User: My target is a RidA family protein from Pseudomonadota, and my binder is a nanobody.

Target sequence: MSAKPPLSPARVVGNLVFTSGQLARGADGAIVAGGIEAQAKQVMANLAEVLADNGCTPADVVKVTAWLTDASYGAAFNAAYREVFGEPYPARSTVVSGLLAPDALIEVEAIALKP

Starting nanobody: QVQLQESGGGLVQAGGSLRLSCTASGRLSYFNVVGWFRQAPGKDREFVAAIKVRSGSTDNAGSVKGRFTISRDNAKNTVYLQMNSLKPEDTAVYYCAASYGKTAGDSSYYQYWGQGTQVTVSS

The two are predicted to dock like this:
Amino acid sequence: MSAKPPLSPARVVGNLVFTSGQLARGADGAIVAGGIEAQAKQVMANLAEVLADNGCTPADVVKVTAWLTDASYGAAFNAAYREVFGEPYPARSTVVSGLLAPDALIEVEAIALKP
Amino acid sequence: QVQLQESGGGLVQAGGSLRLSCTASGRLSYFNVVGWFRQAPGKDREFVAAIKVRSGSTDNAGSVKGRFTISRDNAKNTVYLQMNSLKPEDTAVYYCAASYGKTAGDSSYYQYWGQGTQVTVSS
């Protein structure tokens, strides 16, 4: 089974880059082991890679939206988030929600402004 | 996904020098930190050196301070590890690693790794 989902990793409109939501998939396509700490690190790396594919760094991000499957995951998300983002931080929404992918604990998307 | 590739390893006499190179299938300058780690047989992987690729600031493990220098050439999409005054205890597989995060000395913050290049220092 190799059908691709009907989404683009990112779309560019003018100078704005809109990423799809990123999950904590490793190189093999599976959600990484190690719970929320590992998943948050992997999600942030995957997000940054999509941004780089579109000529952006995390410093170019203006808005982040994050979905966590449990409210207790906020601290681990913030730790991974601070590894990648610094001042001035993007505007951010973070909410608790179920996710469609099995084993996924976190999903993150971004809007960036190309330099 | 970005892939990293090391080169420049080999056999060298104690006291000699080698320069390792690390390149990527994408631009290294989009990472925040590029680092070198090494692993000798039967030992844990250990930090060697890292560079913040945009600012150029560097961090070195104490065991290699004064002997190894990490540098970058963004035009060539390459990070280098210059290894001088090599000792037999420097013998290891050397790995290039990259991270979009700011932490340099902890391998758990790096999600991108090369396959490694062997460095062997004979006495």
């Amino acid at each position: 089974m190799s059908a691709k989902p009907p989404l683009s990793p990112a779309r560019v409109v003018g100078n704005l880059v809109f990423t799809s939501g990123q999950l904590a998939r490793g190189a093999d396509g599976a959600i990484v082991a190690g719970g929320i700490e590992a998943q948050a690190k992997q999600v942030m790396a995957n997000l940054a890679e999509v941004l780089a594919d579109n000529g952006c760094t995390p410093a170019d991000v203006v808005k982040v939206t994050a979905w966590l499957t449990d409210a207790s995951y906020g601290a681990a998300f913030n730790a991974a988030y601070r590894e990648v983002f610094g001042e001035p931080y993007p505007a951010r929404s973070t909410v608790v929600s179920g996710l469609l992918a099995p084993d996924a604990l976190i999903e993150v998307e971004a809007i960036a402004l190309k330099p | 996904q970005v892939q990293l590739q090391e080169s420049g390893g080999g056999l060298v006499q104690a006291g000699g020098s080698l320069r390792l190179s690390c390149t990527a299938s994408g631009r290294l300058s989009y990472f925040n930190v590029v680092g070198w780690f090494r692993q000798a047989p039967g030992k844990d992987r250990e930090f060697v050196a890292a560079i913040k690729v945009r600012s150029g600031s560097t961090d070195n493990a104490g065991s290699v301070k004064g002997r190894f220098t990490i540098s970058r050439d963004n035009a060539k999409n390459t990070v280098y590890l210059q290894m001088n005054s090599l000792k037999p205890e420097d013998t290891a597989v050397y790995y290039c690693a990259a991270s979009y995060g700011k932490t340099a000395g902890d391998s758990s913050y790096y999600q991108y790794w090369g396959q490694g290049t062997q460095v062997t220092v004979s006495s």

Where do they meet?

Advisor: At a mostly helical site, spanning target Lys41 to Thr57 and the region around Glu83. The nanobody, numbered sequentially along its chain, uses mainly CDR3, with help from CDR1. None of these binders has been made or assayed, so all structures and outcomes are predictions.

User: What does S108R/Y112N do?

Advisor: Binder Ser108 grazes target Lys41, while Tyr112 lies against target Glu49 and hydrogen-bonds to it and to the Ala45 backbone. Predicted affinity decreases. Arg108 and Asn112 only brush the target, though binder Gln1 now meets Glu49. The lost tyrosine contacts may matter here, or arginine may be unwelcome beside a lysine.

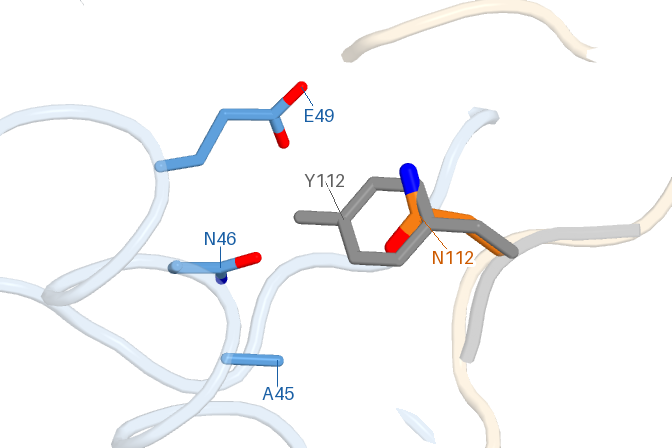
Y112N near target Ala45 and Glu49, with the old side chain gray, the new one orange and target residues blue. In every panel, a dashed line is a polar contact in that particular model; the text goes by what most predictions agree on, which may be fewer bonds.

User: And Y100V/Y109D?

Advisor: Binder Tyr100 rests on target Ala45, Ala48 and Glu49, and Tyr109 on target Lys41 and Glu83. Predicted affinity decreases sharply, and no reliable binding mode emerges. Shrinking both rings probably removes too much contact surface.

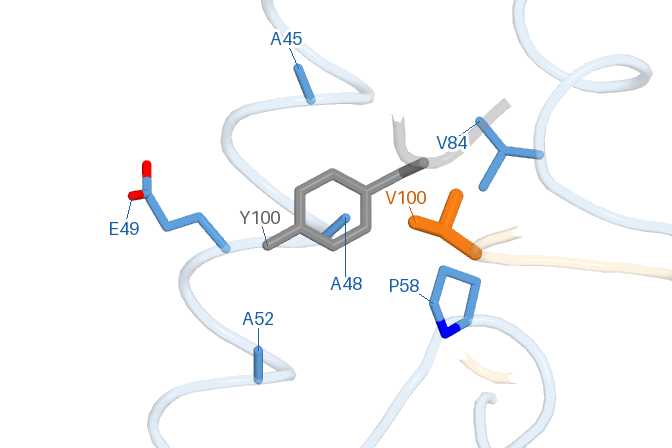
Y100V beside target Ala45, Ala48 and Glu49.

User: What about S108D/Y109F?

Advisor: Both binder residues sit by target Lys41, with Tyr109 also against Glu83. This mutant decreases predicted affinity. Asp108 hardly reaches the lysine despite its opposite charge, and Phe109 retains only the Glu83 contact. Either substitution could be responsible.

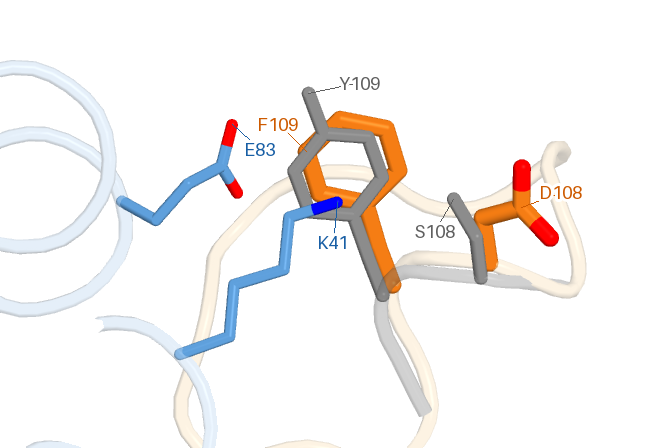
S108D/Y109F with target Lys41 and Glu83.

User: How does G101A fare?

Advisor: Binder Gly101 skims target Glu83 and Val84. Predicted affinity increases, making this the best design so far. Ala101 presses on Glu83, binder Lys102 gains a hydrogen bond to the target Arg82 backbone, and binder Gln111 meets target Gln42. The added methyl plausibly fills space and steadies the loop.

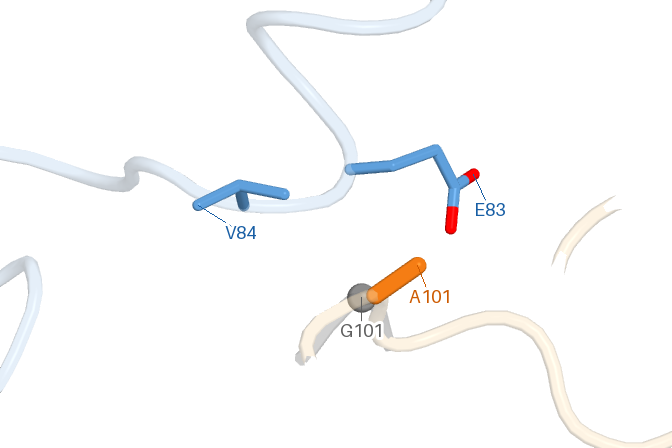
G101A next to target Glu83 and Val84.

User: Building on that, Y100V/A101L?

Advisor: Binder Tyr100 covers the target helix around Ala48, and Ala101 touches target Glu83. There is a large decrease in predicted affinity, with no dependable placement. Valine at 100 again accompanies a collapse, which casts suspicion on it, but leucine's effect is not isolated.

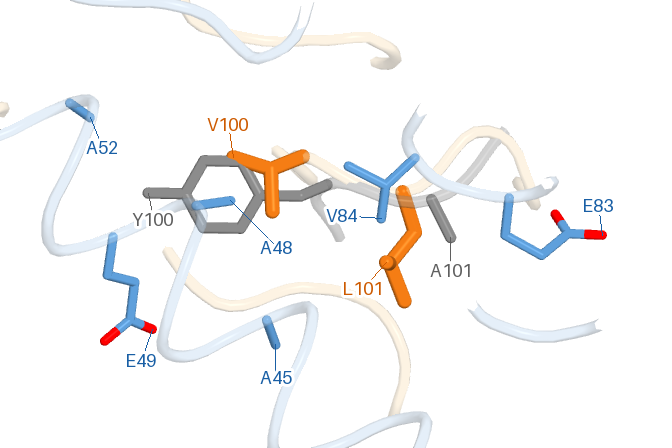
Y100V/A101L among target Ala48, Glu49, Glu83 and Val84.

User: What happens with T103Y?

Advisor: Binder Thr103 hydrogen-bonds to target Glu83 through both backbone and side chain. Predicted affinity decreases steeply, and the complex becomes uncertain. Tyrosine's hydroxyl is probably too far from the backbone to reproduce threonine's compact grip on the carboxylate.

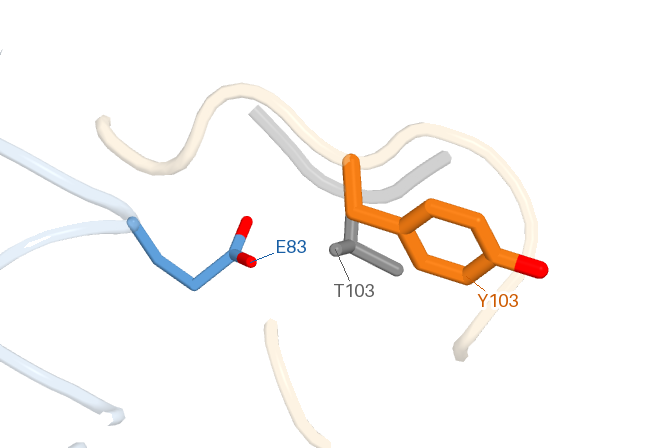
T103Y beside target Glu83.

User: And N32S/A101E?

Advisor: Binder Asn32 lightly touches target Glu83, against which Ala101 sits. The pair greatly decreases predicted affinity, leaving no trustworthy pose. A glutamate beside Glu83 would plausibly be repelled, though serine may contribute too.

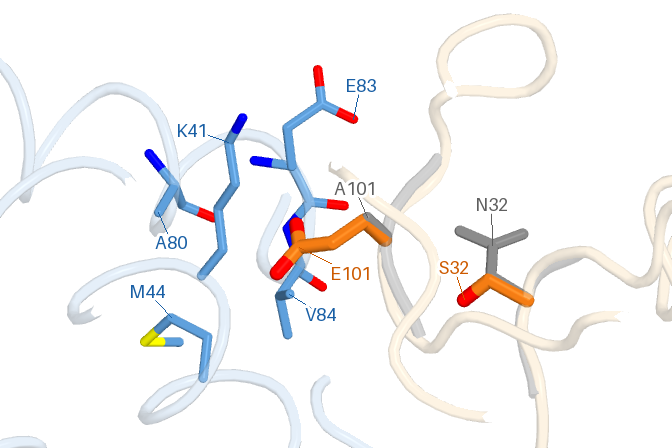
N32S/A101E laid onto the earlier design's pose, near target Lys41, Glu83 and Val84.

User: What does Y109I do alone?

Advisor: Binder Tyr109 lies across target Lys41 and Glu83. Predicted affinity decreases heavily, and the nanobody has no convincing position. Isoleucine is shorter and branches near the backbone, so it may fit poorly across those long side chains.

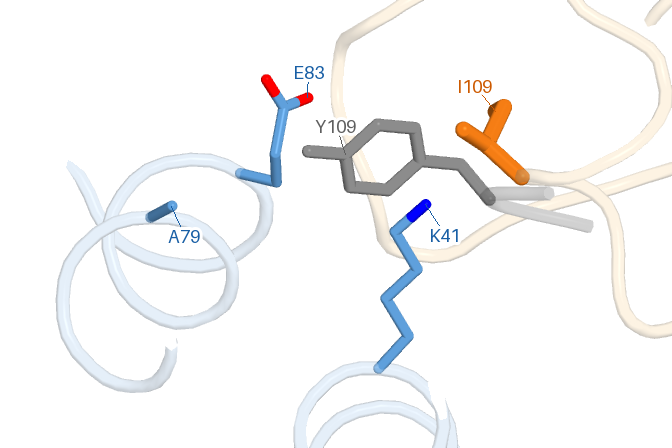
Y109I with target Lys41, Ala79 and Glu83.

User: How about K52R/Y109F?

Advisor: Binder Lys52, in CDR2, has no lasting target contact, while Tyr109 spans target Lys41 and Glu83. Predicted affinity is about unchanged, so neither substitution is kept. Arg52 stays unengaged and Phe109 keeps both contacts, although binder Lys102 loses its bond to target Arg82. The tyrosine hydroxyl appears dispensable.

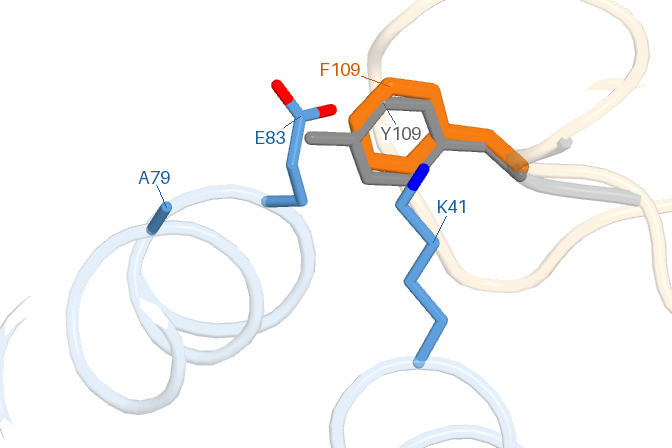
Y109F near target Lys41, Ala79 and Glu83.

User: And A101F/Y109F?

Advisor: Binder Ala101 leans only on target Glu83, which Tyr109 contacts along with Lys41. Predicted affinity increases, and both substitutions carry forward. Phe101 reaches target Lys41, Met44, Ala45, Glu83 and Val84, while Phe109 preserves the tyrosine's packing. Hydrogen bonds from binder Val2 to target Glu49 and binder Ser108 to target Lys41 disappear, as does the contact with target Gln42.

A ring filling the partly hydrophobic groove between the helices probably outweighs those losses, although A101F is not examined alone.

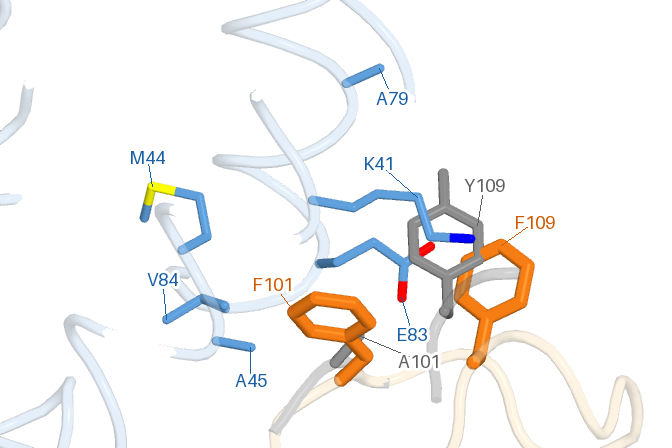
A101F/Y109F among target Lys41, Met44, Ala45, Glu83 and Val84.

User: From there, what does F101N/Y112P do?

Advisor: Binder Phe101 occupies that groove, and Tyr112 touches and hydrogen-bonds to target Glu49. A severe decrease in predicted affinity follows, without a reliable pose. Asparagine is small and polar for the groove, and proline may distort the base of CDR3.

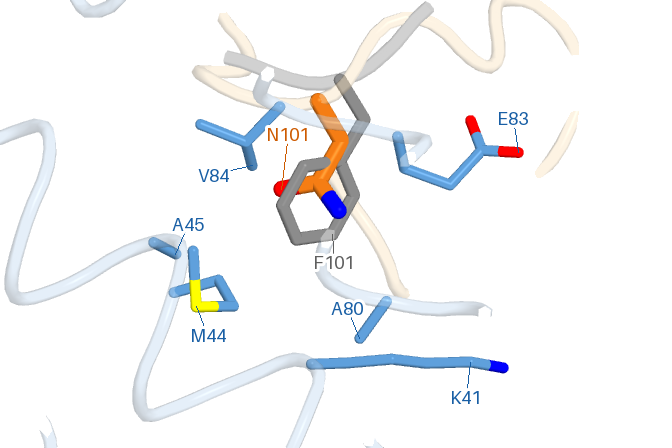
F101N facing target Met44, Ala45 and Val84.

User: What about Y100L?

Advisor: Binder Tyr100 lies over target Ala45, Ala48 and Glu49. Predicted affinity decreases greatly. Leu100 keeps Ala48 and Glu49 but misses Ala45, and binder Tyr30 comes away from target Gly55, Cys56 and Thr57. Hydrophobicity alone seems insufficient: a broad ring may suit the flat, alanine-rich surface and help position CDR1.

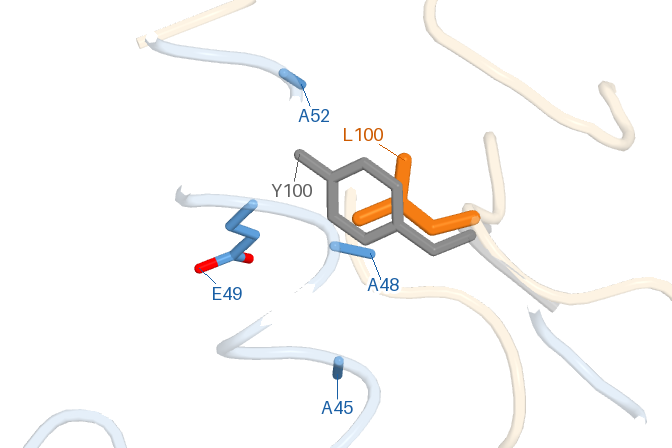
Y100L over target Ala45, Ala48 and Glu49.

User: And S29R/Y112Q?

Advisor: Binder Ser29, in CDR1, grazes target Thr57, and Tyr112 engages target Glu49. Predicted affinity stays about level, and the mutant is set aside. Arg29 remains peripheral, while Gln112 makes no stable contact. The Tyr112 interaction thus seems expendable in this design, unless arginine compensates in some way.

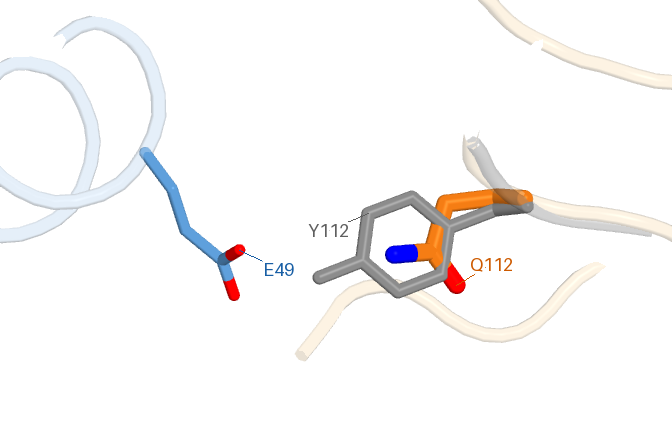
Y112Q near target Glu49.

User: How does N32Q fare?

Advisor: Binder Asn32 scarcely reaches target Glu83. Little changes in predicted affinity, so asparagine stays. The longer Gln32 hydrogen-bonds to the Glu83 backbone, while binder Tyr112 loses its packing against target Glu49. These may cancel, or the new bond may merely replace one to water.

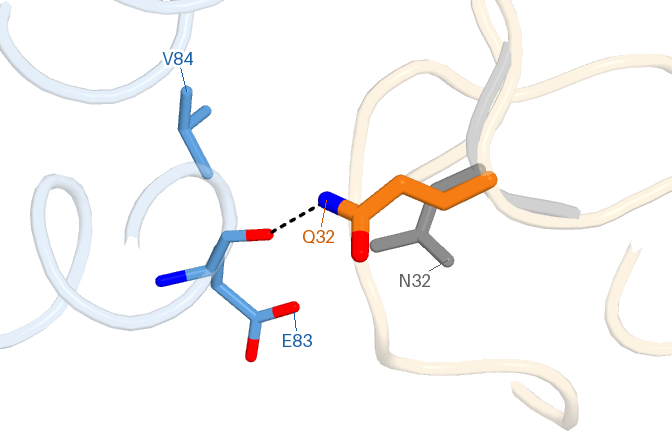
N32Q beside target Glu83 and Val84.

User: What about Y30R/F109M?

Advisor: Binder Tyr30 rests on target Ala52, Gly55, Cys56 and Thr57, and Phe109 on target Lys41 and Glu83. Together the substitutions increase predicted affinity, and both are retained. Arg30 keeps Ala52 and trades the other contacts for a salt bridge with target Asp53. Flexible Met109 preserves the ring's contacts. Binder Tyr100 gains a hydrogen bond to target Glu49, where Tyr112 loses its packing. Charge pairing is a plausible explanation, but methionine may share the credit.

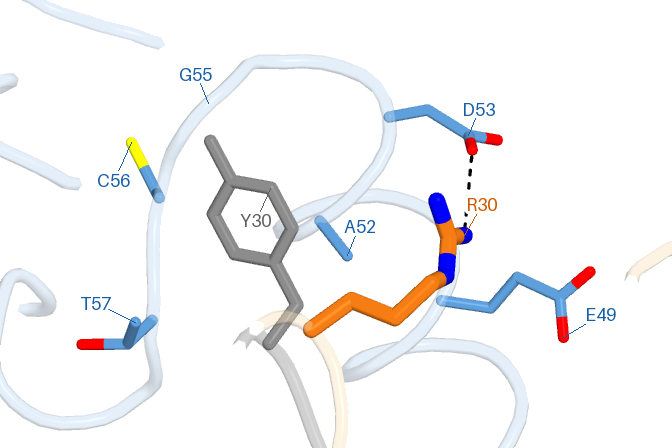
Y30R near target Ala52, Asp53 and Thr57.

User: On that design, Y100S/Y112T?

Advisor: Both binder tyrosines hydrogen-bond to target Glu49, and Tyr100 also covers the adjoining helix face. Predicted affinity decreases drastically, with no credible arrangement of the complex. Serine and threonine retain hydroxyls but probably lack the necessary reach and surface.

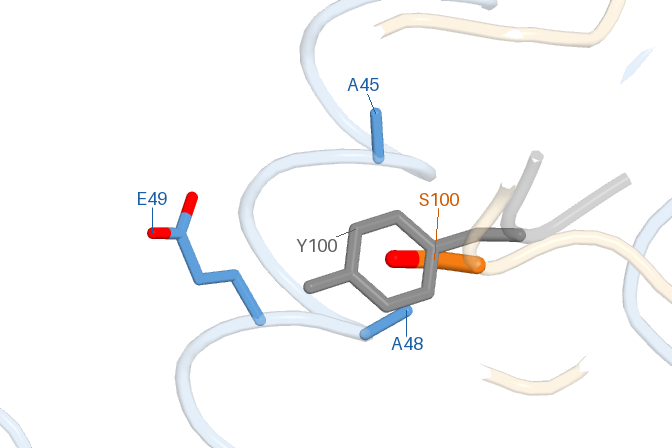
Y100S with target Ala45, Ala48 and Glu49.

User: And Y100R?

Advisor: Binder Tyr100 sits on target Ala45, Ala48 and Glu49, bonding to the glutamate. The decrease in predicted affinity is large, and the pose is unresolved. Arginine could in principle pair with Glu49, but it probably cannot replace an aromatic ring over the alanines.

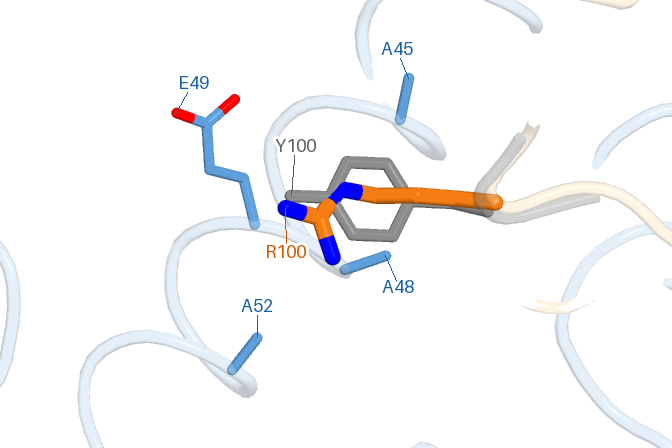
Y100R beside target Ala45, Ala48 and Glu49.

User: What does K102R do?

Advisor: Binder Lys102 lies against target Glu83, hydrogen-bonds to it through the main chain, and extends its side chain to the target Arg82 backbone. Predicted affinity holds roughly steady, and lysine stays. Arg102 loses the Arg82 bond but keeps the Glu83 interactions, suggesting that those matter more.

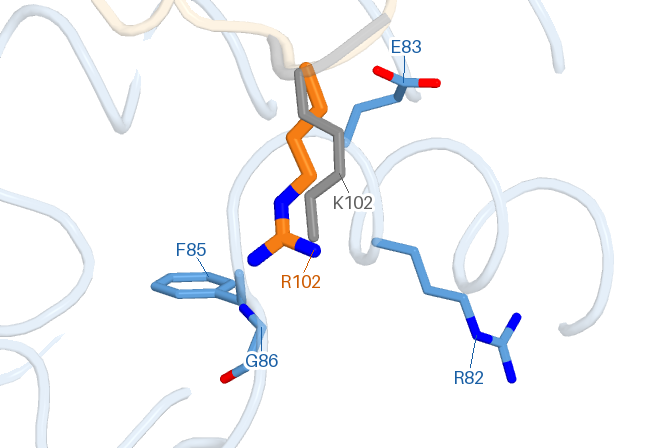
K102R near target Arg82 and Glu83.

User: How about K102Y/Y112K?

Advisor: Binder Lys102 holds target Arg82 and Glu83, while Tyr112 bonds to target Glu49. Predicted affinity decreases. Tyr102 keeps only the Glu83 interactions. Lys112 forms a salt bridge with Glu49, but binder Tyr100 loses its own bond there and its contact with target Ala45. Disturbing Tyr100 may cost more than the bridge supplies, though the substitutions cannot be separated.

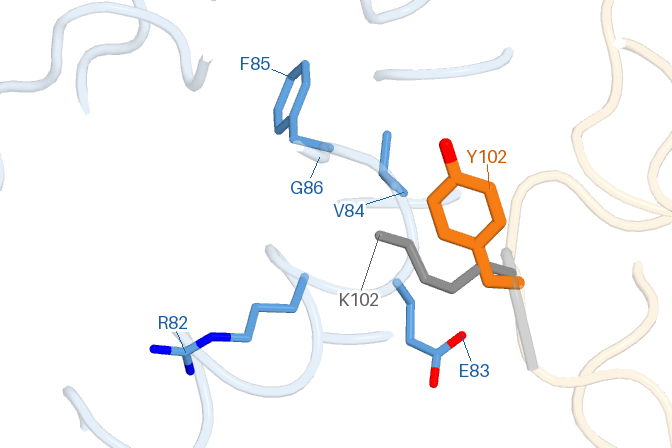
K102Y beside target Arg82, Glu83 and Val84.

User: Which design is best overall?

Advisor: The one carrying Y30R/G101F/Y109M relative to the start. Its predicted affinity is far higher, and its interface is modelled with confidence.

Final sequence: QVQLQESGGGLVQAGGSLRLSCTASGRLSRFNVVGWFRQAPGKDREFVAAIKVRSGSTDNAGSVKGRFTISRDNAKNTVYLQMNSLKPEDTAVYYCAASYFKTAGDSSMYQYWGQGTQVTVSS

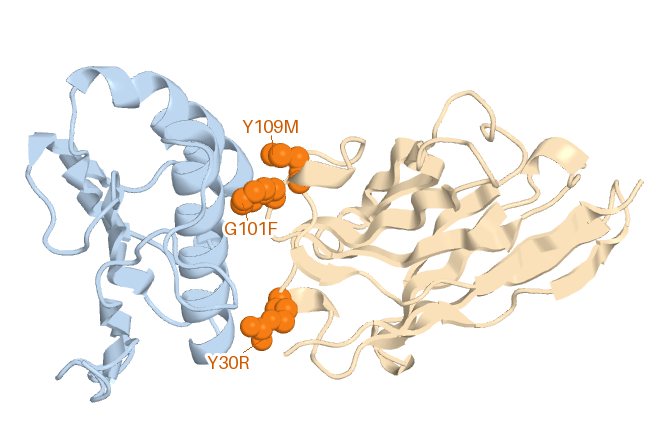
The whole final complex, with the target pale blue, the binder pale orange and the side chains of Y30R/G101F/Y109M as orange spheres.

User: What does this target want from a binder?

Advisor: The predictions favor neighboring aromatic rings in CDR3: Tyr100 over target Ala45, Ala48 and Glu49, and Phe101 in the groove by target Met44 and Val84. They favor holding target Glu83 with the binder backbone at 102 and 103 and the short hydroxyl side chain of Thr103. Binder position 109 suits a ring or methionine across target Lys41 and Glu83, and Arg30 offers a positive partner for target Asp53, although its benefit is seen only alongside Met109.

They argue against replacing binder Tyr100, putting tyrosine at 103 or placing isoleucine at 109. Polar or acidic residues at 101 also look unfavorable, on evidence from paired substitutions. An extra hydrogen bond or salt bridge at the rim need not increase predicted affinity, especially when the central packing suffers.